# Designing a minibinder against the DnaA C-terminal domain

A methionine at the very start of the target chain is the most distinctive residue of this site: it offers a binder both a flexible, nonpolar side chain and a backbone available for hydrogen bonds. The target is a chromosomal replication initiator DnaA C-terminal domain-containing protein from Pseudomonadota, and the binder is a helical protein of 82 residues. All structures here are computed, and every outcome is a prediction drawn from a modeled interface, not a measurement.

Target sequence: MKEYIFKQYTENICTHLGIESSDLFVKSREAGVVEARQLLFYLCHDKRQMKFTEIKSYADKVGLVQDVSNIAHAVHSFKAKVDKDPDLLHIIQKLNKIEH

Starting binder: MTALERFFRRLLRAYLQPERFREKIRDILEFLRDNSFSKEERNIIEDSLDAVAKKHFKENGGSYEEFLKEFVPIFTEYLYNQ

Backbone model:
Amino acid sequence: MKEYIFKQYTENICTHLGIESSDLFVKSREAGVVEARQLLFYLCHDKRQMKFTEIKSYADKVGLVQDVSNIAHAVHSFKAKVDKDPDLLHIIQKLNKIEH
Amino acid sequence: MTALERFFRRLLRAYLQPERFREKIRDILEFLRDNSFSKEERNIIEDSLDAVAKKHFKENGGSYEEFLKEFVPIFTEYLYNQ
Repeated sequence: MKEYIFKQYTENICTHLGIESSDLFVKSREAGVVEARQLLFYLCHDKRQMKFTEIKSYADKVGLVQDVSNIAHAVHSFKAKVDKDPDLLHIIQKLNKIEH
Repeated sequence: MTALERFFRRLLRAYLQPERFREKIRDILEFLRDNSFSKEERNIIEDSLDAVAKKHFKENGGSYEEFLKEFVPIFTEYLYNQ
């Protein structure tokens, strides 16, 4: 179930940004792509109670190799942005819906 | 009896009636909507539902993936979007 949700969050984020999932998982220094990956990990951990090790397992399967410490840092960094920007709460609520 | 204990009794009944499994899971989701749960309880409920669903489809056939497509959106709405 959690892996299915990880994939659905990936699709929701990619649809919102108008990109392909392969663009999200390529190692990119683009600030928008880095932030999109942070958002993916944040949704998985904060909204669906996935452990960082579980998120790493699912990310590994799609070719996004990240250390557990990097995933934890991404989640905490994005949470700090959410705490400062109420517009992100609206986007998070929209992206947290799981489509049929 | 707590809402979590009532959930587990309903889940057991769903497992023991494999010919009505999807119907029983729909009934469980409505029960979950009508009750309040902590973050920890929601995770236990999710893990237990998933474990039983996997076992059901392994033992009785059918598609676990098609089940997830149908039930994950409802489960998310009823437990996580409140």

The binder initially engages the target through helices 3 and 4. Helix 3 is the more polar face, with Asn43 and Asp47 meeting target Lys2, Glu46 pairing with target Arg48, and Asp50 hydrogen bonding to the backbone of target Met1. On helix 4, Tyr64 also bonds to that backbone, while Leu68, Val72 and Phe75 gather around the methionine.

Each mutant is made from the running best and compared with it, beginning with the starting binder. All substitutions are in the binder.

## 1. Leu68Tyr and Pro73Tyr

With Leu68Tyr and Pro73Tyr together, predicted affinity is lower, and the pair is dropped. Leu68 lies against target Met1 and Tyr4, and Pro73 against target Ile98 and Glu99. The mutant cannot be placed reliably on the target. Two large rings may crowd helix 4 away from its partners, but neither can be blamed individually.

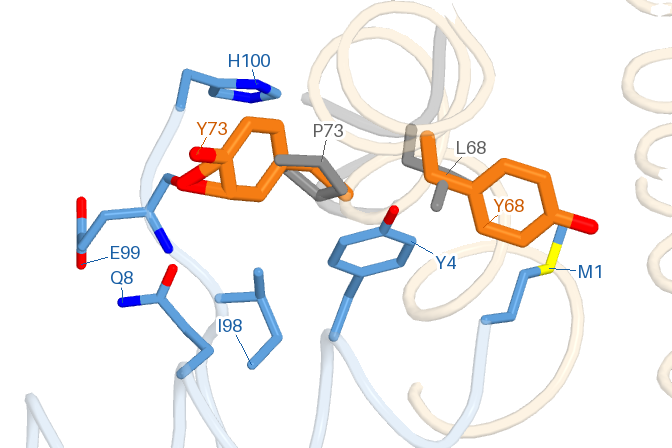
Leu68Tyr and Pro73Tyr near target Met1, Tyr4, Ile98 and Glu99, with old side chains in gray, new ones in orange and target residues in blue. Dashes in these pictures mark polar contacts in a single prediction; the discussion ignores those that don't recur across predictions.

## 2. Asp50Leu

Asp50Leu ranks lower than the running best and is discarded. Asp50 touches target Met1 and hydrogen bonds to its backbone, whereas the leucine mutant has no dependable bound arrangement. Leucine's side chain cannot form hydrogen bonds, so the likely lesson is that nonpolar contact cannot replace this polar anchor.

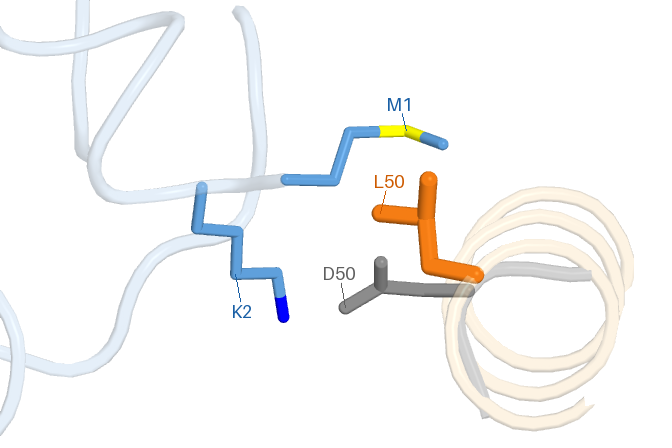
Asp50Leu, overlaid on the earlier design's pose, beside target Met1 and Lys2.

## 3. Tyr80Phe

Tyr80Phe scores level with the running best, so tyrosine stays. Both rings rest against target Arg48. Aromatic faces suit arginine's flat, charged end, and the hydroxyl appears dispensable in this design.

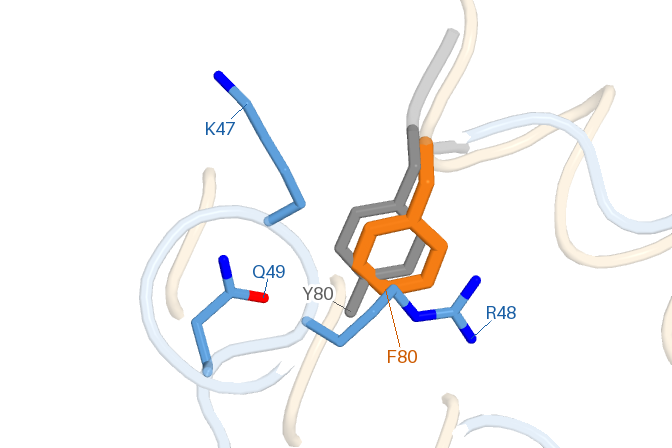
Tyr80Phe beside target Lys47, Arg48 and Gln49.

## 4. Leu68Val

Predicted affinity is essentially unchanged by Leu68Val, which is not kept. The shorter valine still reaches target Met1 and Tyr4, suggesting that either aliphatic side chain serves. Elsewhere, binder Glu46 gains contact with target Lys2, binder Asp47 comes near the like-charged target Glu54, and binder Asn81 loses its hydrogen bond to target Asn96.

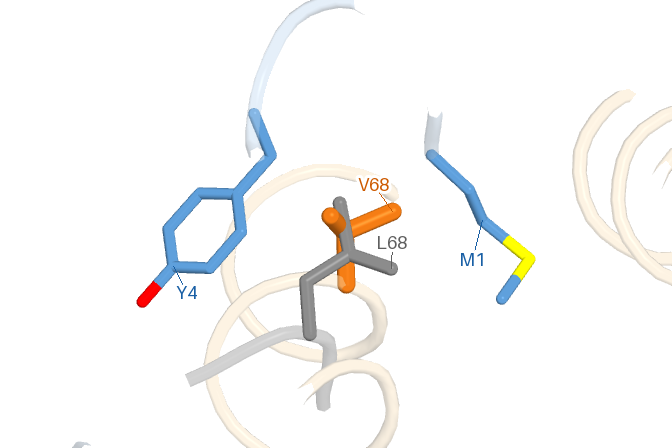
Leu68Val against target Met1 and Tyr4.

## 5. Glu46Tyr and Pro73Lys

The mutant combining Glu46Tyr and Pro73Lys scores below the running best and is set aside. Glu46 touches target Met1 and forms a salt bridge with target Arg48, an ionic pairing that tyrosine cannot reproduce. Lysine, meanwhile, replaces the compact proline next to target Ile98 and Glu99. No trustworthy complex emerges, and either substitution could be responsible.

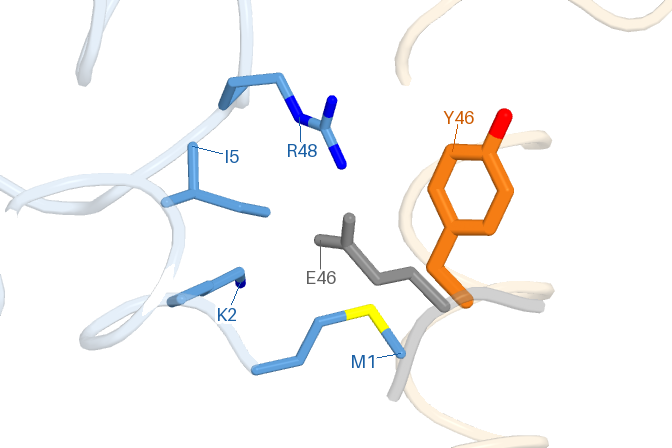
Glu46Tyr, overlaid on the earlier design's pose, near target Met1, Lys2, Ile5 and Arg48.

## 6. Leu16Glu

Leu16Glu ranks higher and becomes the running best. Position 16 is in helix 1, and neither residue keeps any regular contact with the target. The contacts do not explain the gain, though an indirect effect on the binder's fold or charge is possible.

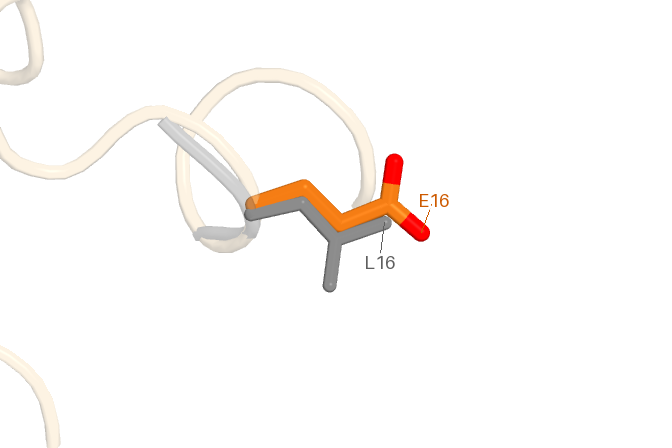
Leu16Glu, with no target residue close enough to draw.

## 7. Val72Gly and Thr76Glu

Predicted affinity is lower for Val72Gly with Thr76Glu, so the Leu16Glu design stands. Val72 touches four nonpolar or aromatic target residues: Met1, Tyr4, Ile5 and Ile98. Thr76 hydrogen bonds to target Arg48 and nestles against it and Ile98.

The mutant's placement is uncertain. Glycine removes the central side chain and tends to destabilize helices, while glutamate, although complementary to arginine, may be too long or too charged beside Ile98. The two effects cannot be separated.

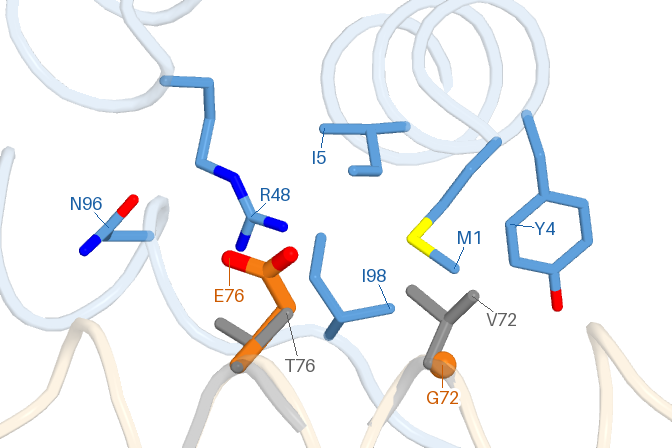
Val72Gly and Thr76Glu, overlaid on the earlier design's pose, among target Met1, Tyr4, Ile5, Arg48 and Ile98.

## 8. Asn35Gln

Asn35Gln ranks alongside the running best and is not adopted here. It lengthens a loop amide by one carbon, and neither version engages the target consistently. Binder Phe75 loses its contact with target Met1, without an evident cost.

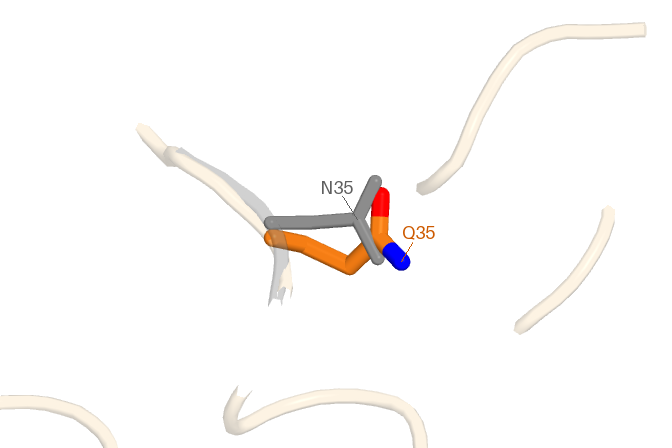
Asn35Gln, shown with no target residue in range.

## 9. Arg13Glu

Arg13Glu leaves predicted affinity about where it was, and the running best is retained. The substitution reverses a charge in helix 1, where neither side chain has a lasting target partner.

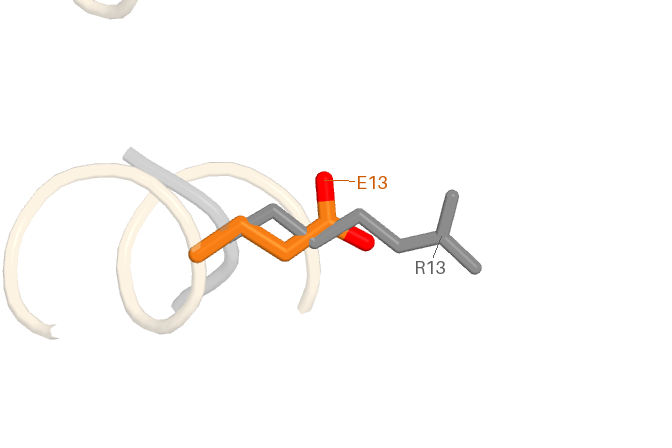
Arg13Glu, with no target residue near enough to show.

## 10. Leu12Arg

Leu12Arg scores neither above nor below the running best and is left behind. Both residues stay clear of regular target contact. Like Leu16Glu, this replaces a helix 1 leucine with a charged residue, so that kind of change is no general recipe for improvement.

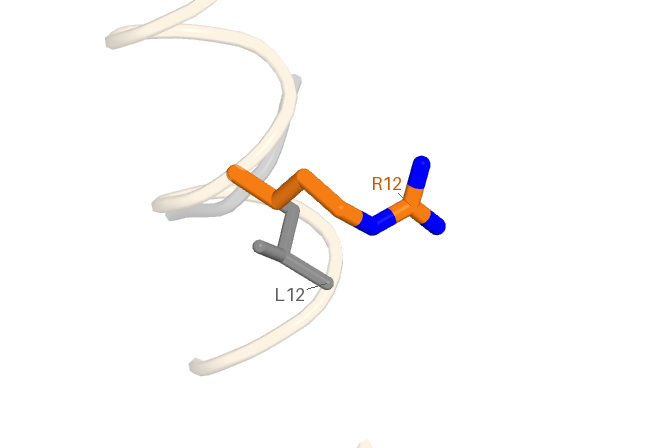
Leu12Arg, with no target residue within drawing distance.

## 11. Leu49Asn and Glu70Thr

Together, Leu49Asn and Glu70Thr rank about even with the running best, and neither is kept. Leu49 in helix 3 only grazes target Met1, and asparagine gives up that contact. Position 70 in helix 4 brushes target His100 both before and after. Binder Glu46 gains contact with target Lys2, and binder Phe71 with target Met1. These peripheral positions seem tolerant, at least in combination.

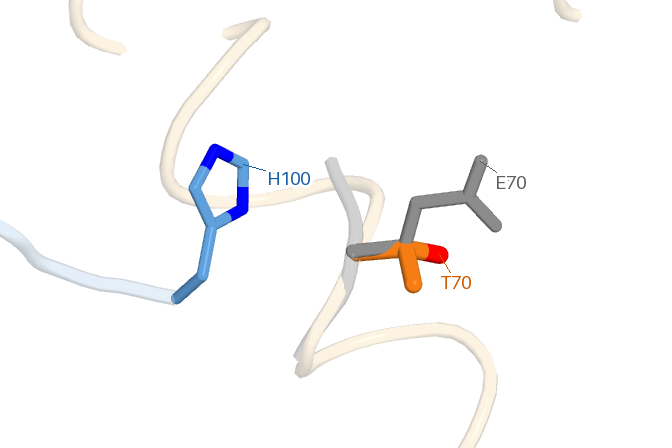
Glu70Thr near target His100.

## 12. Lys39Glu and Thr76Tyr

Lys39Glu with Thr76Tyr scores far below the running best and is rejected. Lys39 in helix 3 lies against target Gln49, and Thr76 sits between target Arg48 and Ile98. The mutant yields no credible docking. Tyrosine may be too bulky for the threonine's space, but the charge reversal could also contribute.

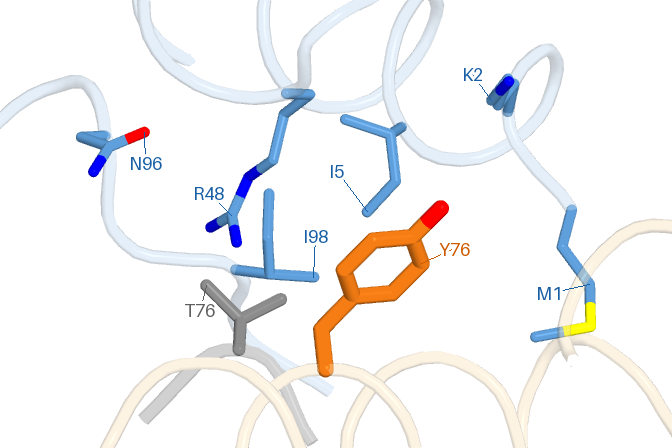
Thr76Tyr near target Met1, Ile5, Arg48, Asn96 and Ile98.

## 13. Arg10Met

Arg10Met makes no appreciable difference to predicted affinity and is not carried forward. It removes a positive charge from helix 1, at a position with no persistent target contact to lose and none gained.

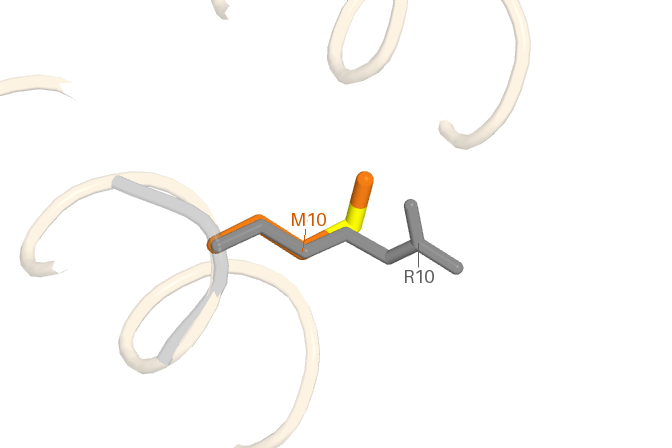
Arg10Met, with no target residue close enough to appear.

## 14. Asn81Ala

The Asn81Ala mutant ties with the running best, which keeps its asparagine. Asn81, in the binder's tail, hydrogen bonds to target Asn96, while alanine has no regular partner. That bond apparently adds little, perhaps because water readily replaces it at a flexible end.

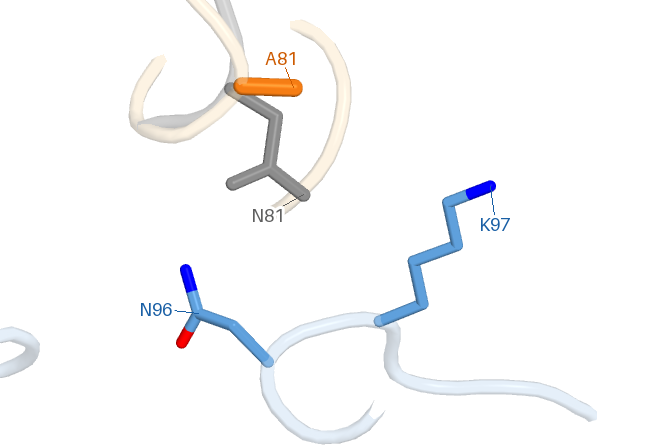
Asn81Ala near target Asn96 and Lys97.

## 15. Arg13Glu and Thr76Ser

Predicted affinity is higher with Arg13Glu and Thr76Ser, and both join Leu16Glu in the running best. Position 13 still has no regular target partner. Ser76 preserves the hydrogen bond to target Arg48 and the contact with Ile98, but no longer presses against the arginine. Binder Glu46 also gains contact with target Lys2.

Because Arg13Glu alone was neutral on the same design, serine is the likelier source, either by itself or in cooperation with Glu13. Losing a methyl group may ease the fit while keeping the hydroxyl. A preference for small residues would also fit the glutamate and tyrosine mutants, although each carried a second substitution.

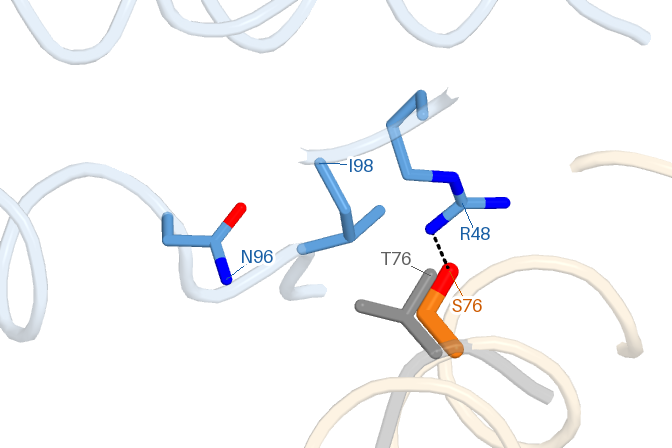
Thr76Ser beside target Arg48, Asn96 and Ile98.

## 16. Asn35Gln

Made on this updated design, Asn35Gln ranks far higher and becomes the running best. Position 35 again makes no sustained target contact. The new interactions arise at binder Gln82, which hydrogen bonds to target Tyr9, Arg48 and Asn96.

Glutamine's amide can both donate and accept hydrogen bonds, and this network plausibly accounts for the gain, though how the loop substitution promotes it is unclear. The same substitution was neutral in mutant 8, so its effect appears to depend on the surrounding sequence.

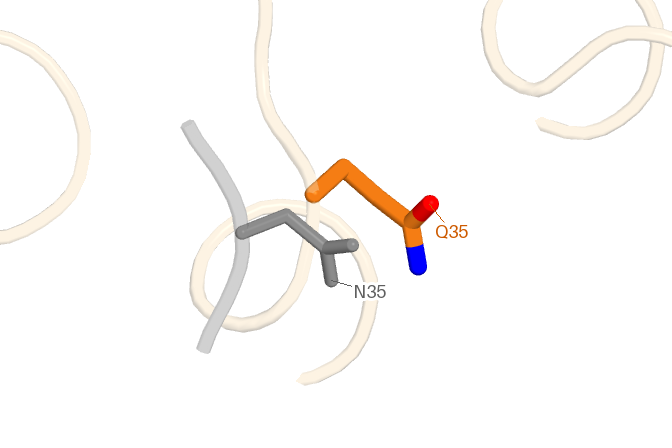
Asn35Gln in the updated design, with no target residue near enough to draw.

## The resulting design

The overall best carries Arg13Glu, Leu16Glu, Asn35Gln and Thr76Ser. It scores far above the starting binder, and its interface is modeled with confidence. Of the four substituted residues, only Ser76 consistently touches the target.

Final binder: MTALERFFRRLLEAYEQPERFREKIRDILEFLRDQSFSKEERNIIEDSLDAVAKKHFKENGGSYEEFLKEFVPIFSEYLYNQ

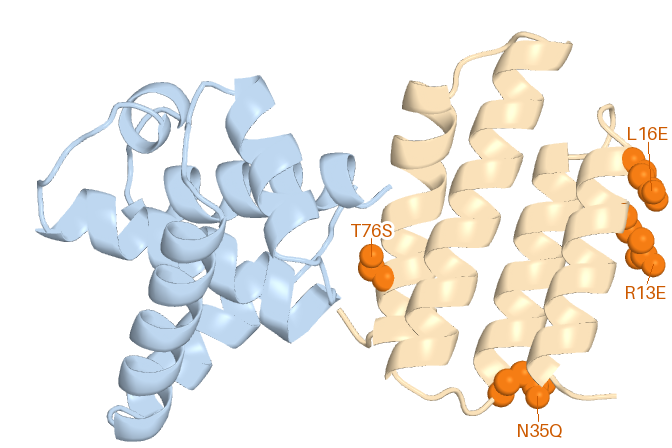
The final complex, with the target in pale blue, the binder in pale orange and the side chains that differ from the start as orange spheres.

## What this target wants from a binder

The predictions favor a binder that surrounds target Met1 with two kinds of chemistry. Polar groups from binder Asp50 and Tyr64 hold its backbone, while nonpolar Leu68, Val72 and Phe75 enclose the residue, with valine also acceptable at 68. Nearby, the models retain binder Asn43 and acidic Asp47 for target Lys2, and compact Pro73 beside target Glu99.

Around target Arg48, the favored design supplies an acid at binder position 46, a small hydroxyl at 76 and an aromatic ring at 80. Its terminal Gln82 links that arginine to target Tyr9 and Asn96. Several of these residues were never varied alone, so their roles rest mainly on modeled contacts.

The clearest thing to avoid is trading Asp50's hydrogen bond for a nonpolar side chain. Paired substitutions also argue, less directly, against bulky residues at 68, 73 and 76, glycine at 72, and removing the acid at 46 or the positive charge at 39. Positions away from the interface are often neutral but can change predicted affinity greatly, so each is best judged in the sequence that will carry it.